User: The target is a carrier domain-containing protein from Actinomycetes.

Target sequence: MITVVSDEVVRTTTLDIIVDELELDIEPADVDVDADLIDVYGADSLGLIQVLARVNKQLSIRVPREQVVDLRTVTLLVQRIIEIRDGKGADQ

Starting nanobody: QVQLQESGGGLVQAGGSLRLSCAASGNTSSINYMGWYRQAPGKEREFVAGIIGDGTFYADSVKGRFTISRDNAKNTVYLQMNSLKPEDTAVYYCAAFDFETDEAYWGQGTQVTVSS

Predicted starting complex, target first:
């Protein structure tokens, strides 16, 4: 039986991917989830696209990569992933 | 396979302008992201600008001075650099990302030198 990935699993997995992929060199628990990843943490736009690609590989939740233009915080990324898990806003 | 070729680099006086180009060739049908990065001597490579469709991203250090644009018919991305400063001196790299294969591609870089 396939179970739906919980909100908490989405949040923790996405945060771990963000810290690792963007090389933030801090613990996931220390990340300000409402800070702009590019402006505050020095992330680049390609790195954010690669976060979405890894989320797809790990959680089977495909966020259209072009949506990254509006997803510059952990909070926004997690919210969009949950919405797509729930069948909202997916573009394919 | 995708190949990226940068051009337009050179020596320019502070306050001047340059326009960089990066042409993508090969299997480019799913190259939906293109961007510019730079690396100054003794520093880490840093993000400069990126473009997806009509969406643009800029590092704070270049906002208002640099403009990224793309000609999809030519698979070419441009970086218009105005009001150049000596701290903009770096090798500028083009990057591209294929949204179907999730593969990133990098150019060989073009030198930009801004003299005071």
């Amino acid at each position: 039986m396939i179970t739906v990935v919980s909100d908490e699993v989405v949040r923790t997995t996405t945060l771990d991917i963000i810290v690792d992929e963007l090389e933030l060199d801090i613990e996931p628990a220390d990340v300000d989830v409402d800070a702009d990843l590019i402006d505050v943490y020095g992330a680049d736009s390609l790195g954010l696209i690669q976060v979405l690609a890894r989320v797809n590989k790990q959680l089977s939740i495909r966020v259209p990569r072009e949506q990254v233009v509006d997803l510059r915080t952990v909070t926004l990324l997690v919210q969009r992933i949950i919405e797509i898990r729930d069948g909202k806003g997916a573009d394919q | 396979q995708v190949q990226l070729q940068e051009s337009g680099g050179g020596l320019v006086q502070a306050g001047g302008s340059l326009r960089l180009s990066c042409a993508a060739s090969g299997n480019t049908s799913s190259i939906n992201y293109m961007g510019w990065y730079r690396q100054a001597p003794g520093k880490e490579r840093e993000f400069v600008a990126g473009i997806i469709g009509d969406g643009t991203f800029y590092a704070d250090s270049v906002k208002g001075r640099f403009t990224i644009s793309r000609d999809n018919a030519k698979n070419t991305v441009y970086l218009q650099m105005n009001s150049l400063k000596p701290e903009d001196t770096a090798v500028y790299y083009c990057a591209a990302f294929d949204f179907e294969t999730d593969e990133a591609y990098w150019g060989q870089g073009t030198q930009v030198t801004v003299s005071s």

All structures and binding effects here come from computational prediction, not laboratory measurement.

Numbering each chain sequentially, how does the binder edit Y33R affect recognition of the target?

Model: Y33, in CDR1, hydrogen-bonds to target S45 and rests against S45, L46 and I49. Predicted recognition suffers badly. No reliable bound arrangement emerges, but a charged arginine probably suits this largely nonpolar patch poorly. The starting design remains the reference, the best so far, on which each candidate is built.

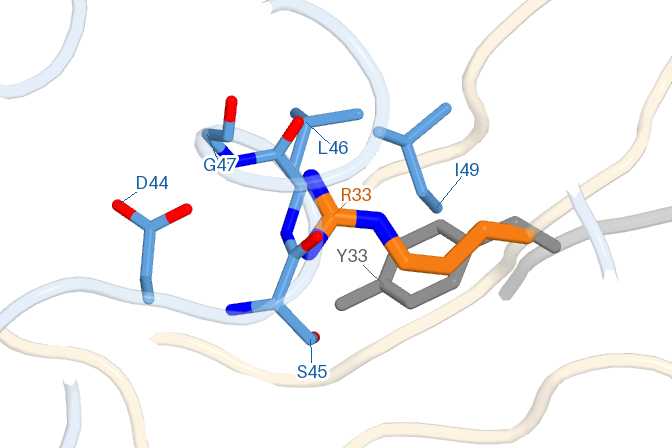
Y33R laid onto the earlier pose, with the old side chain gray, the new one orange and target D44, S45, L46, G47 and I49 blue. Throughout, dashed lines are the polar contacts of just the one model drawn; some don't hold up in repeat predictions, and the text doesn't count them.

User: Where does Y33W stand relative to the reference?

Model: Replacing the same tyrosine beside target S45, L46 and I49, it comes out ahead in predicted binding. Tryptophan keeps the S45 hydrogen bond and touches L46 and I49, which its broader ring may cover better. Y33W is carried forward.

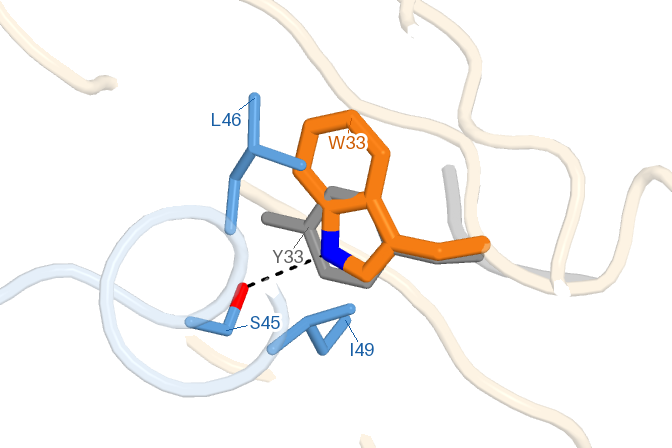
Y33W with target S45, L46 and I49.

User: Gain, loss or no change from I52V with D102E?

Model: I52, in CDR2, touches target E66 and V69, while D102, in CDR3, touches target A53 and forms a salt bridge with R65. The prediction is a gain. V52 meets target I49, R65 and E66, and E102 keeps A53 but pairs with K57. Glutamate's extra reach may help, though neither edit can be credited alone. Both join the reference.

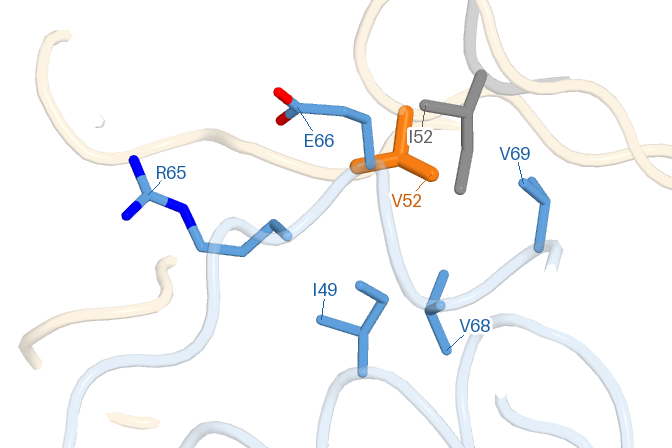
I52V with target I49, R65, E66, V68 and V69.

User: Could you help me understand the effect of F99P?

Model: F99, in CDR3, lies against target L52, A53, N56, R62 and R65. Modelled recognition drops sharply. Proline only grazes A53, probably because it cannot fill the aromatic ring's space, and it may also constrain the loop.

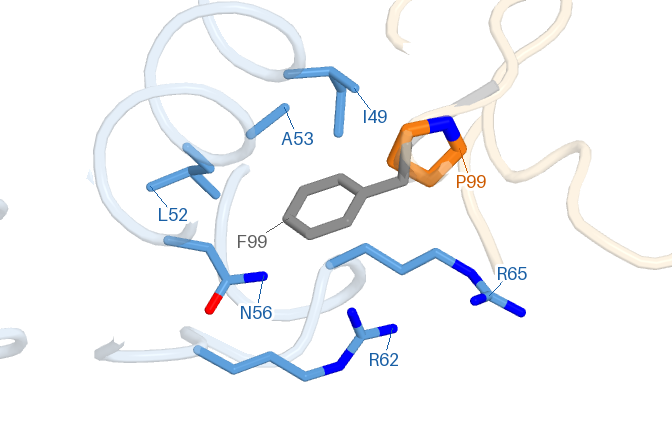
F99P with target I49, L52, A53, N56, R62 and R65.

User: Where does a candidate with N32E and G50Q stand?

Model: N32, in CDR1, touches target R65, and G50, in CDR2, just brushes target S45. It is predicted to fall far behind the reference. E32 forms salt bridges with target R62 and R65, and Q50 hydrogen-bonds to target S45. These new bonds do not explain the drop. Crowding where the glycine sat is possible, but this pair cannot assign blame.

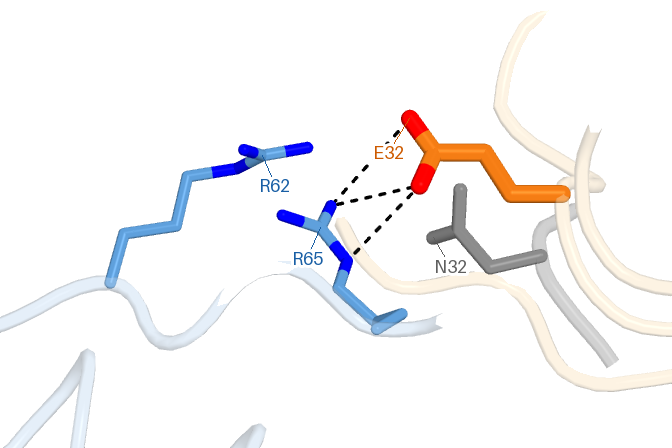
N32E with target R62 and R65.

User: Gain, loss or no change from N32D?

Model: N32 leans on target R65, and essentially no change in binding is predicted. Aspartate forms a salt bridge with R65, perhaps repaying only the cost of drawing the charges out of water. The reference keeps N32.

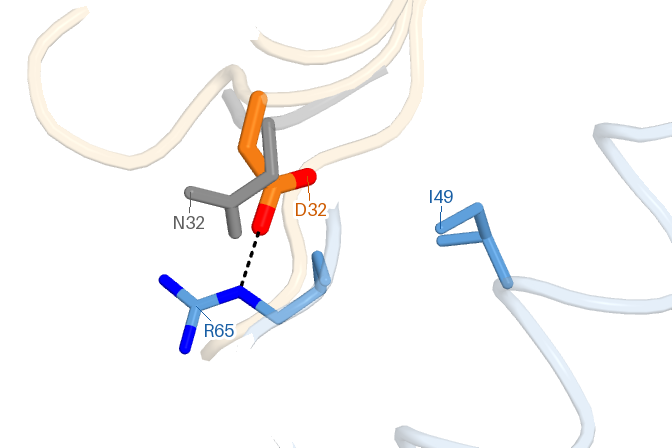
N32D with target I49 and R65.

User: What does F97Q do to recognition?

Model: F97, in CDR3, covers the target's helical residues L46, I49, Q50 and A53. Recognition is expected to suffer greatly. Glutamine retains only L46, suggesting that this surface needs a broad nonpolar partner.

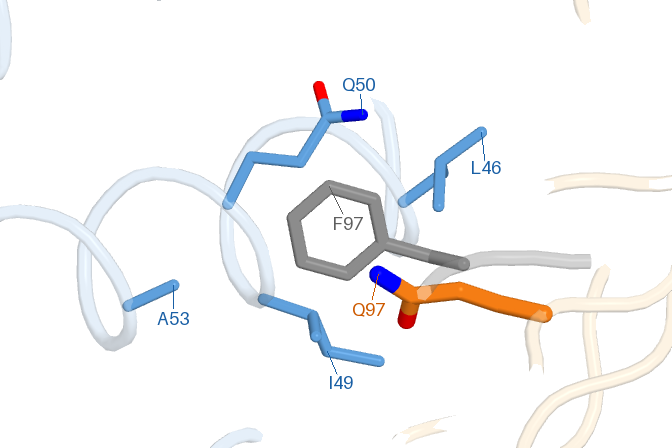
F97Q with target L46, I49, Q50 and A53.

User: How does G53Q with G55E compare with the reference?

Model: These CDR2 glycines lightly brush target E66 and V69, respectively. The candidate lands far behind in predicted binding. Both new side chains make fuller contact with those same residues, which does not explain the result. The loop may need glycine's flexibility, or binder E55 may be repelled by target E66.

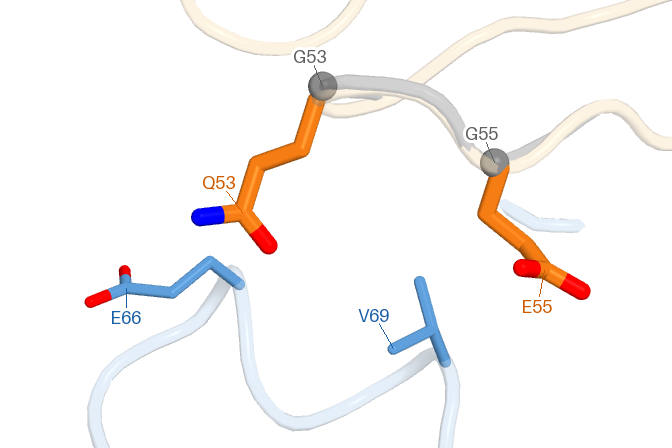
G53Q and G55E with target E66 and V69, the old binder laid onto the new pose.

User: Is E102Q a gain, a loss or neither?

Model: E102 touches target A53 and pairs with K57. Predicted binding is about unchanged. Glutamine keeps the A53 contact without the salt bridge, so that charge pair seems to contribute little. E102 stays.

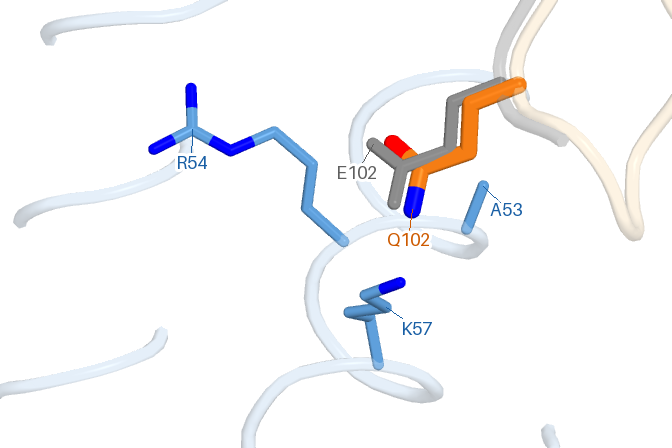
E102Q with target A53, R54 and K57.

User: I wonder how N32D and F99I together affect recognition.

Model: N32 touches target R65, and F99 spans target L52, A53, N56, R62 and R65. Computed recognition suffers heavily. D32 pairs with R65, but I99 reaches only that arginine, and binder E100 loses its salt bridge to target R62. Since N32D alone is neutral, losing the ring is the likely cause.

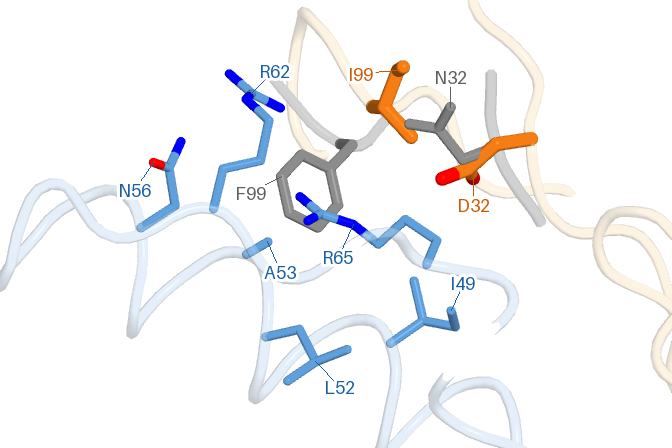
N32D and F99I with target I49, L52, A53, N56, R62 and R65.

User: Where does F97G with F99L stand?

Model: Together, these rings cover the target's helical face from L46 to N56, plus R62 and R65. The prediction puts this candidate far behind, with no dependable placement from which to read contacts. Removing both rings probably sacrifices too much nonpolar surface.

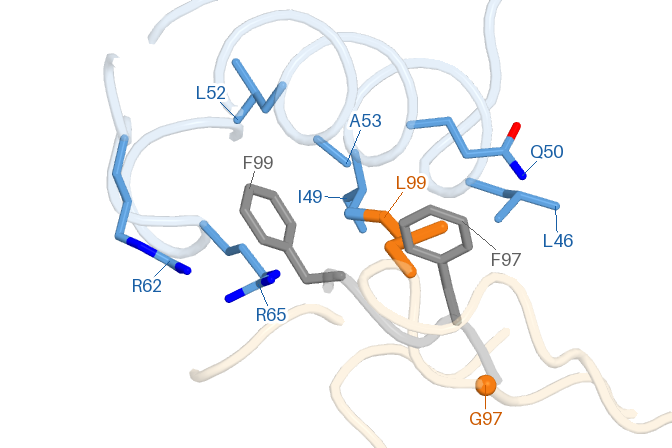
F97G and F99L with target L46, I49, Q50, L52, A53, R62 and R65.

User: Gain, loss or no change from E102F?

Model: E102 sits against target A53 and bridges to K57. A loss is predicted, although phenylalanine touches A53, R54 and K57. Given that glutamine is tolerated, this charged patch seems to prefer a polar neighbor to a bulky nonpolar ring.

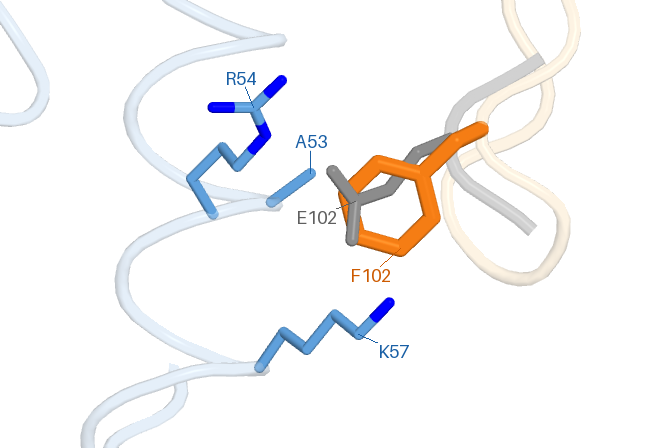
E102F with target A53, R54 and K57.

User: How does N32E alone affect recognition?

Model: N32 rests against target R65. Predicted recognition improves, and N32E enters the reference. Glutamate forms a salt bridge with R65. Aspartate does so without benefit, so the longer side chain may allow better geometry. This also points to G50Q as the likely problem in the earlier pairing.

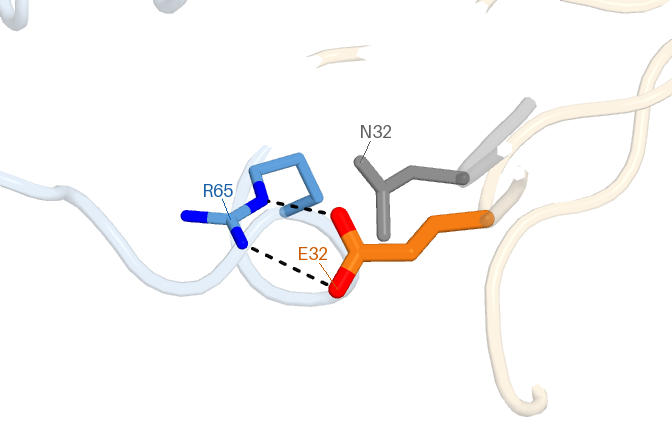
N32E with target R65.

User: Where does F97R with F99W stand against this reference?

Model: F97 contacts target L46, I49, Q50 and A53, while F99 now contacts target L52, A53, N56 and R65. The candidate is predicted to trail far behind, and its position on the target is uncertain. Charge on the nonpolar patch, an oversized ring or both could be responsible.

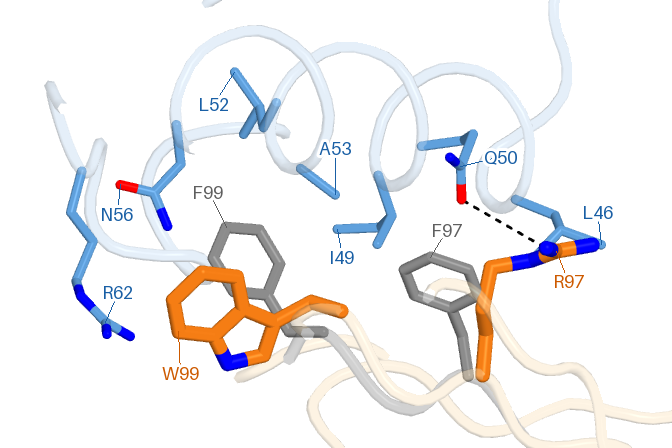
F97R and F99W with target L46, I49, Q50, L52, A53, N56 and R62.

User: Any gain or loss from F99Y?

Model: F99 meets target L52, A53, N56 and R65. No real change in binding is expected. Tyrosine preserves those contacts and adds a hydrogen bond to R65, suggesting that the ring matters more than the hydroxyl. F99 stays.

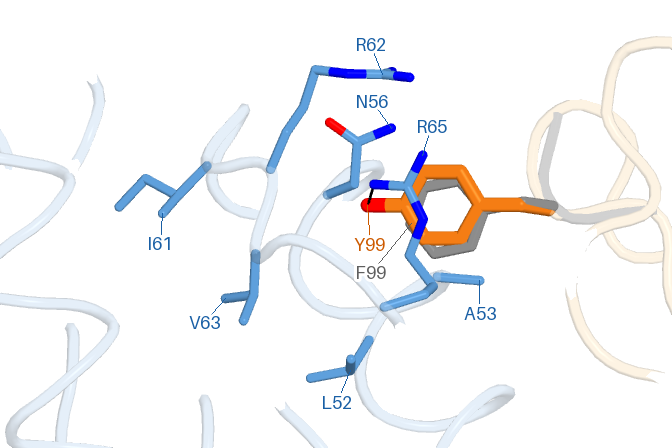
F99Y with target L52, A53, N56, I61, R62, V63 and R65.

User: Could you explain the effect of F97S with F99T?

Model: The original rings lie along the target from L46 to N56, with F99 also reaching R65. Modelled recognition suffers severely. Serine only skims target L46, I49 and Q50, and threonine touches I49 and R65. Binder E32 switches its salt bridge from target R65 to R62. Small polar side chains apparently cannot replace the pair of rings.

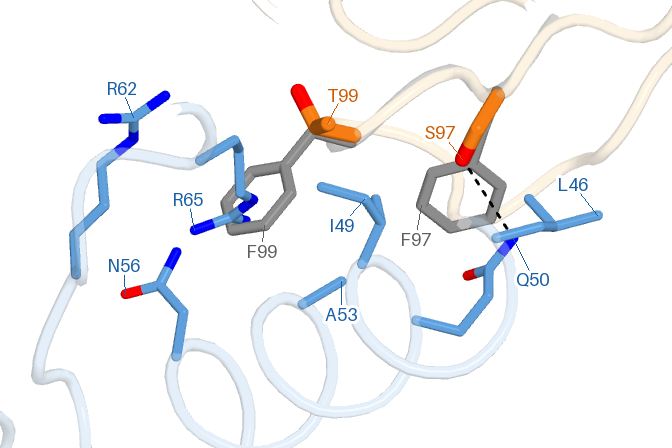
F97S and F99T with target L46, I49, Q50, A53, N56, R62 and R65.

User: Where does F99L stand by itself?

Model: F99 nestles against target L52, A53, N56 and R65. This candidate is far behind in predicted binding. Leucine scarcely reaches A53 and R65, which suggests that being hydrophobic is insufficient here without a ring's length and flat face.

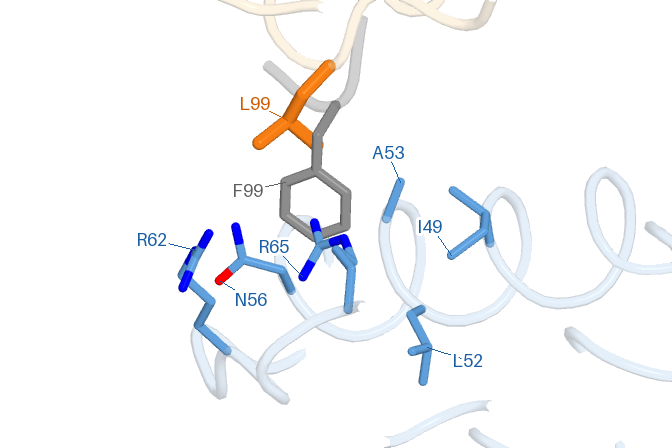
F99L with target I49, L52, A53, N56, R62 and R65.

User: Gain, loss or no change from G55K?

Model: G55 makes only glancing contact with target V69. The prediction shows no appreciable change. Lysine lies against target E66 and V69, perhaps too exposed to water to add much. G55 stays, though glycine appears dispensable there.

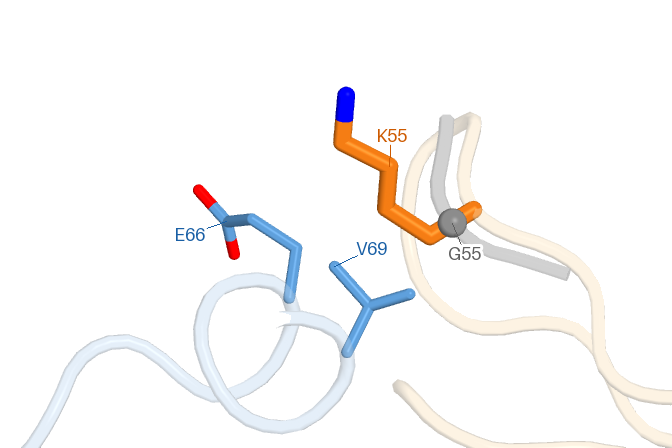
G55K with target E66 and V69.

User: What effect does F97M have on recognition?

Model: F97 covers target L46, I49, Q50 and A53. Predicted recognition suffers. Methionine keeps all but A53, which binder E102 also stops touching. The setback is smaller than with glutamine, consistent with a flexible nonpolar chain partly replacing the ring.

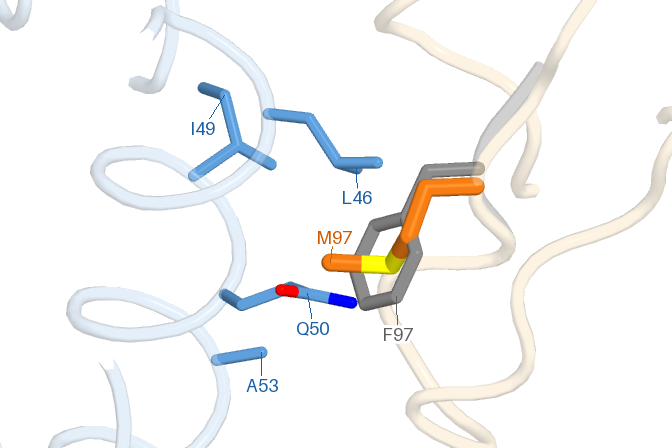
F97M with target L46, I49, Q50 and A53.

User: Which design is best overall?

Model: The one carrying N32E, Y33W, I52V and D102E. It is predicted to bind far better than the start, with a confidently modelled interface.

Final sequence: QVQLQESGGGLVQAGGSLRLSCAASGNTSSIEWMGWYRQAPGKEREFVAGIVGDGTFYADSVKGRFTISRDNAKNTVYLQMNSLKPEDTAVYYCAAFDFETEEAYWGQGTQVTVSS

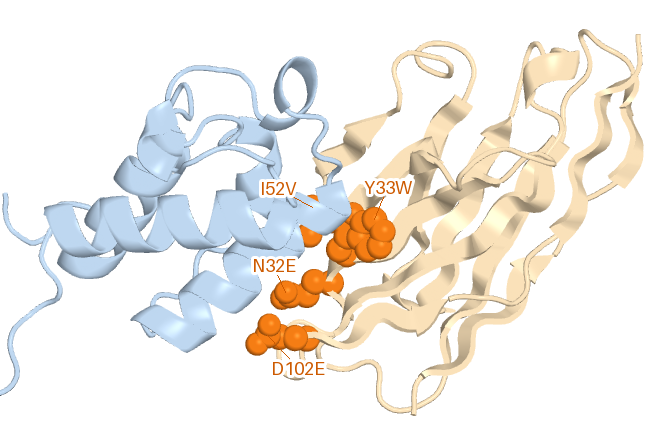
The whole final complex, with the target pale blue, the binder pale orange and the side chains that differ from the start as orange spheres.

User: What does this target want from a binder?

Model: The predictions favor aromatic coverage of its helical face: binder W33 over target S45, L46 and I49, binder F97 over target L46, I49, Q50 and A53, and phenylalanine or tyrosine at 99 against target L52, A53, N56 and R65.

Around that core, they favor glutamate at binder position 32 to pair with target R65, and glutamate or glutamine at 102. Valine suits 52, although its own contribution is not isolated. Binder Y37 and F47 meet target D44, binder F57 covers target I38, S45, V68 and V69, and binder E100 bonds to target K57 and R62, but no edit tests these positions.

The predictions argue against arginine at 33, nonaromatic replacements at 97 or 99, phenylalanine at 102, G53Q combined with G55E, and probably glutamine at 50. Extra contacts at the edge often bring no predicted benefit, so preserving the aromatic core comes first.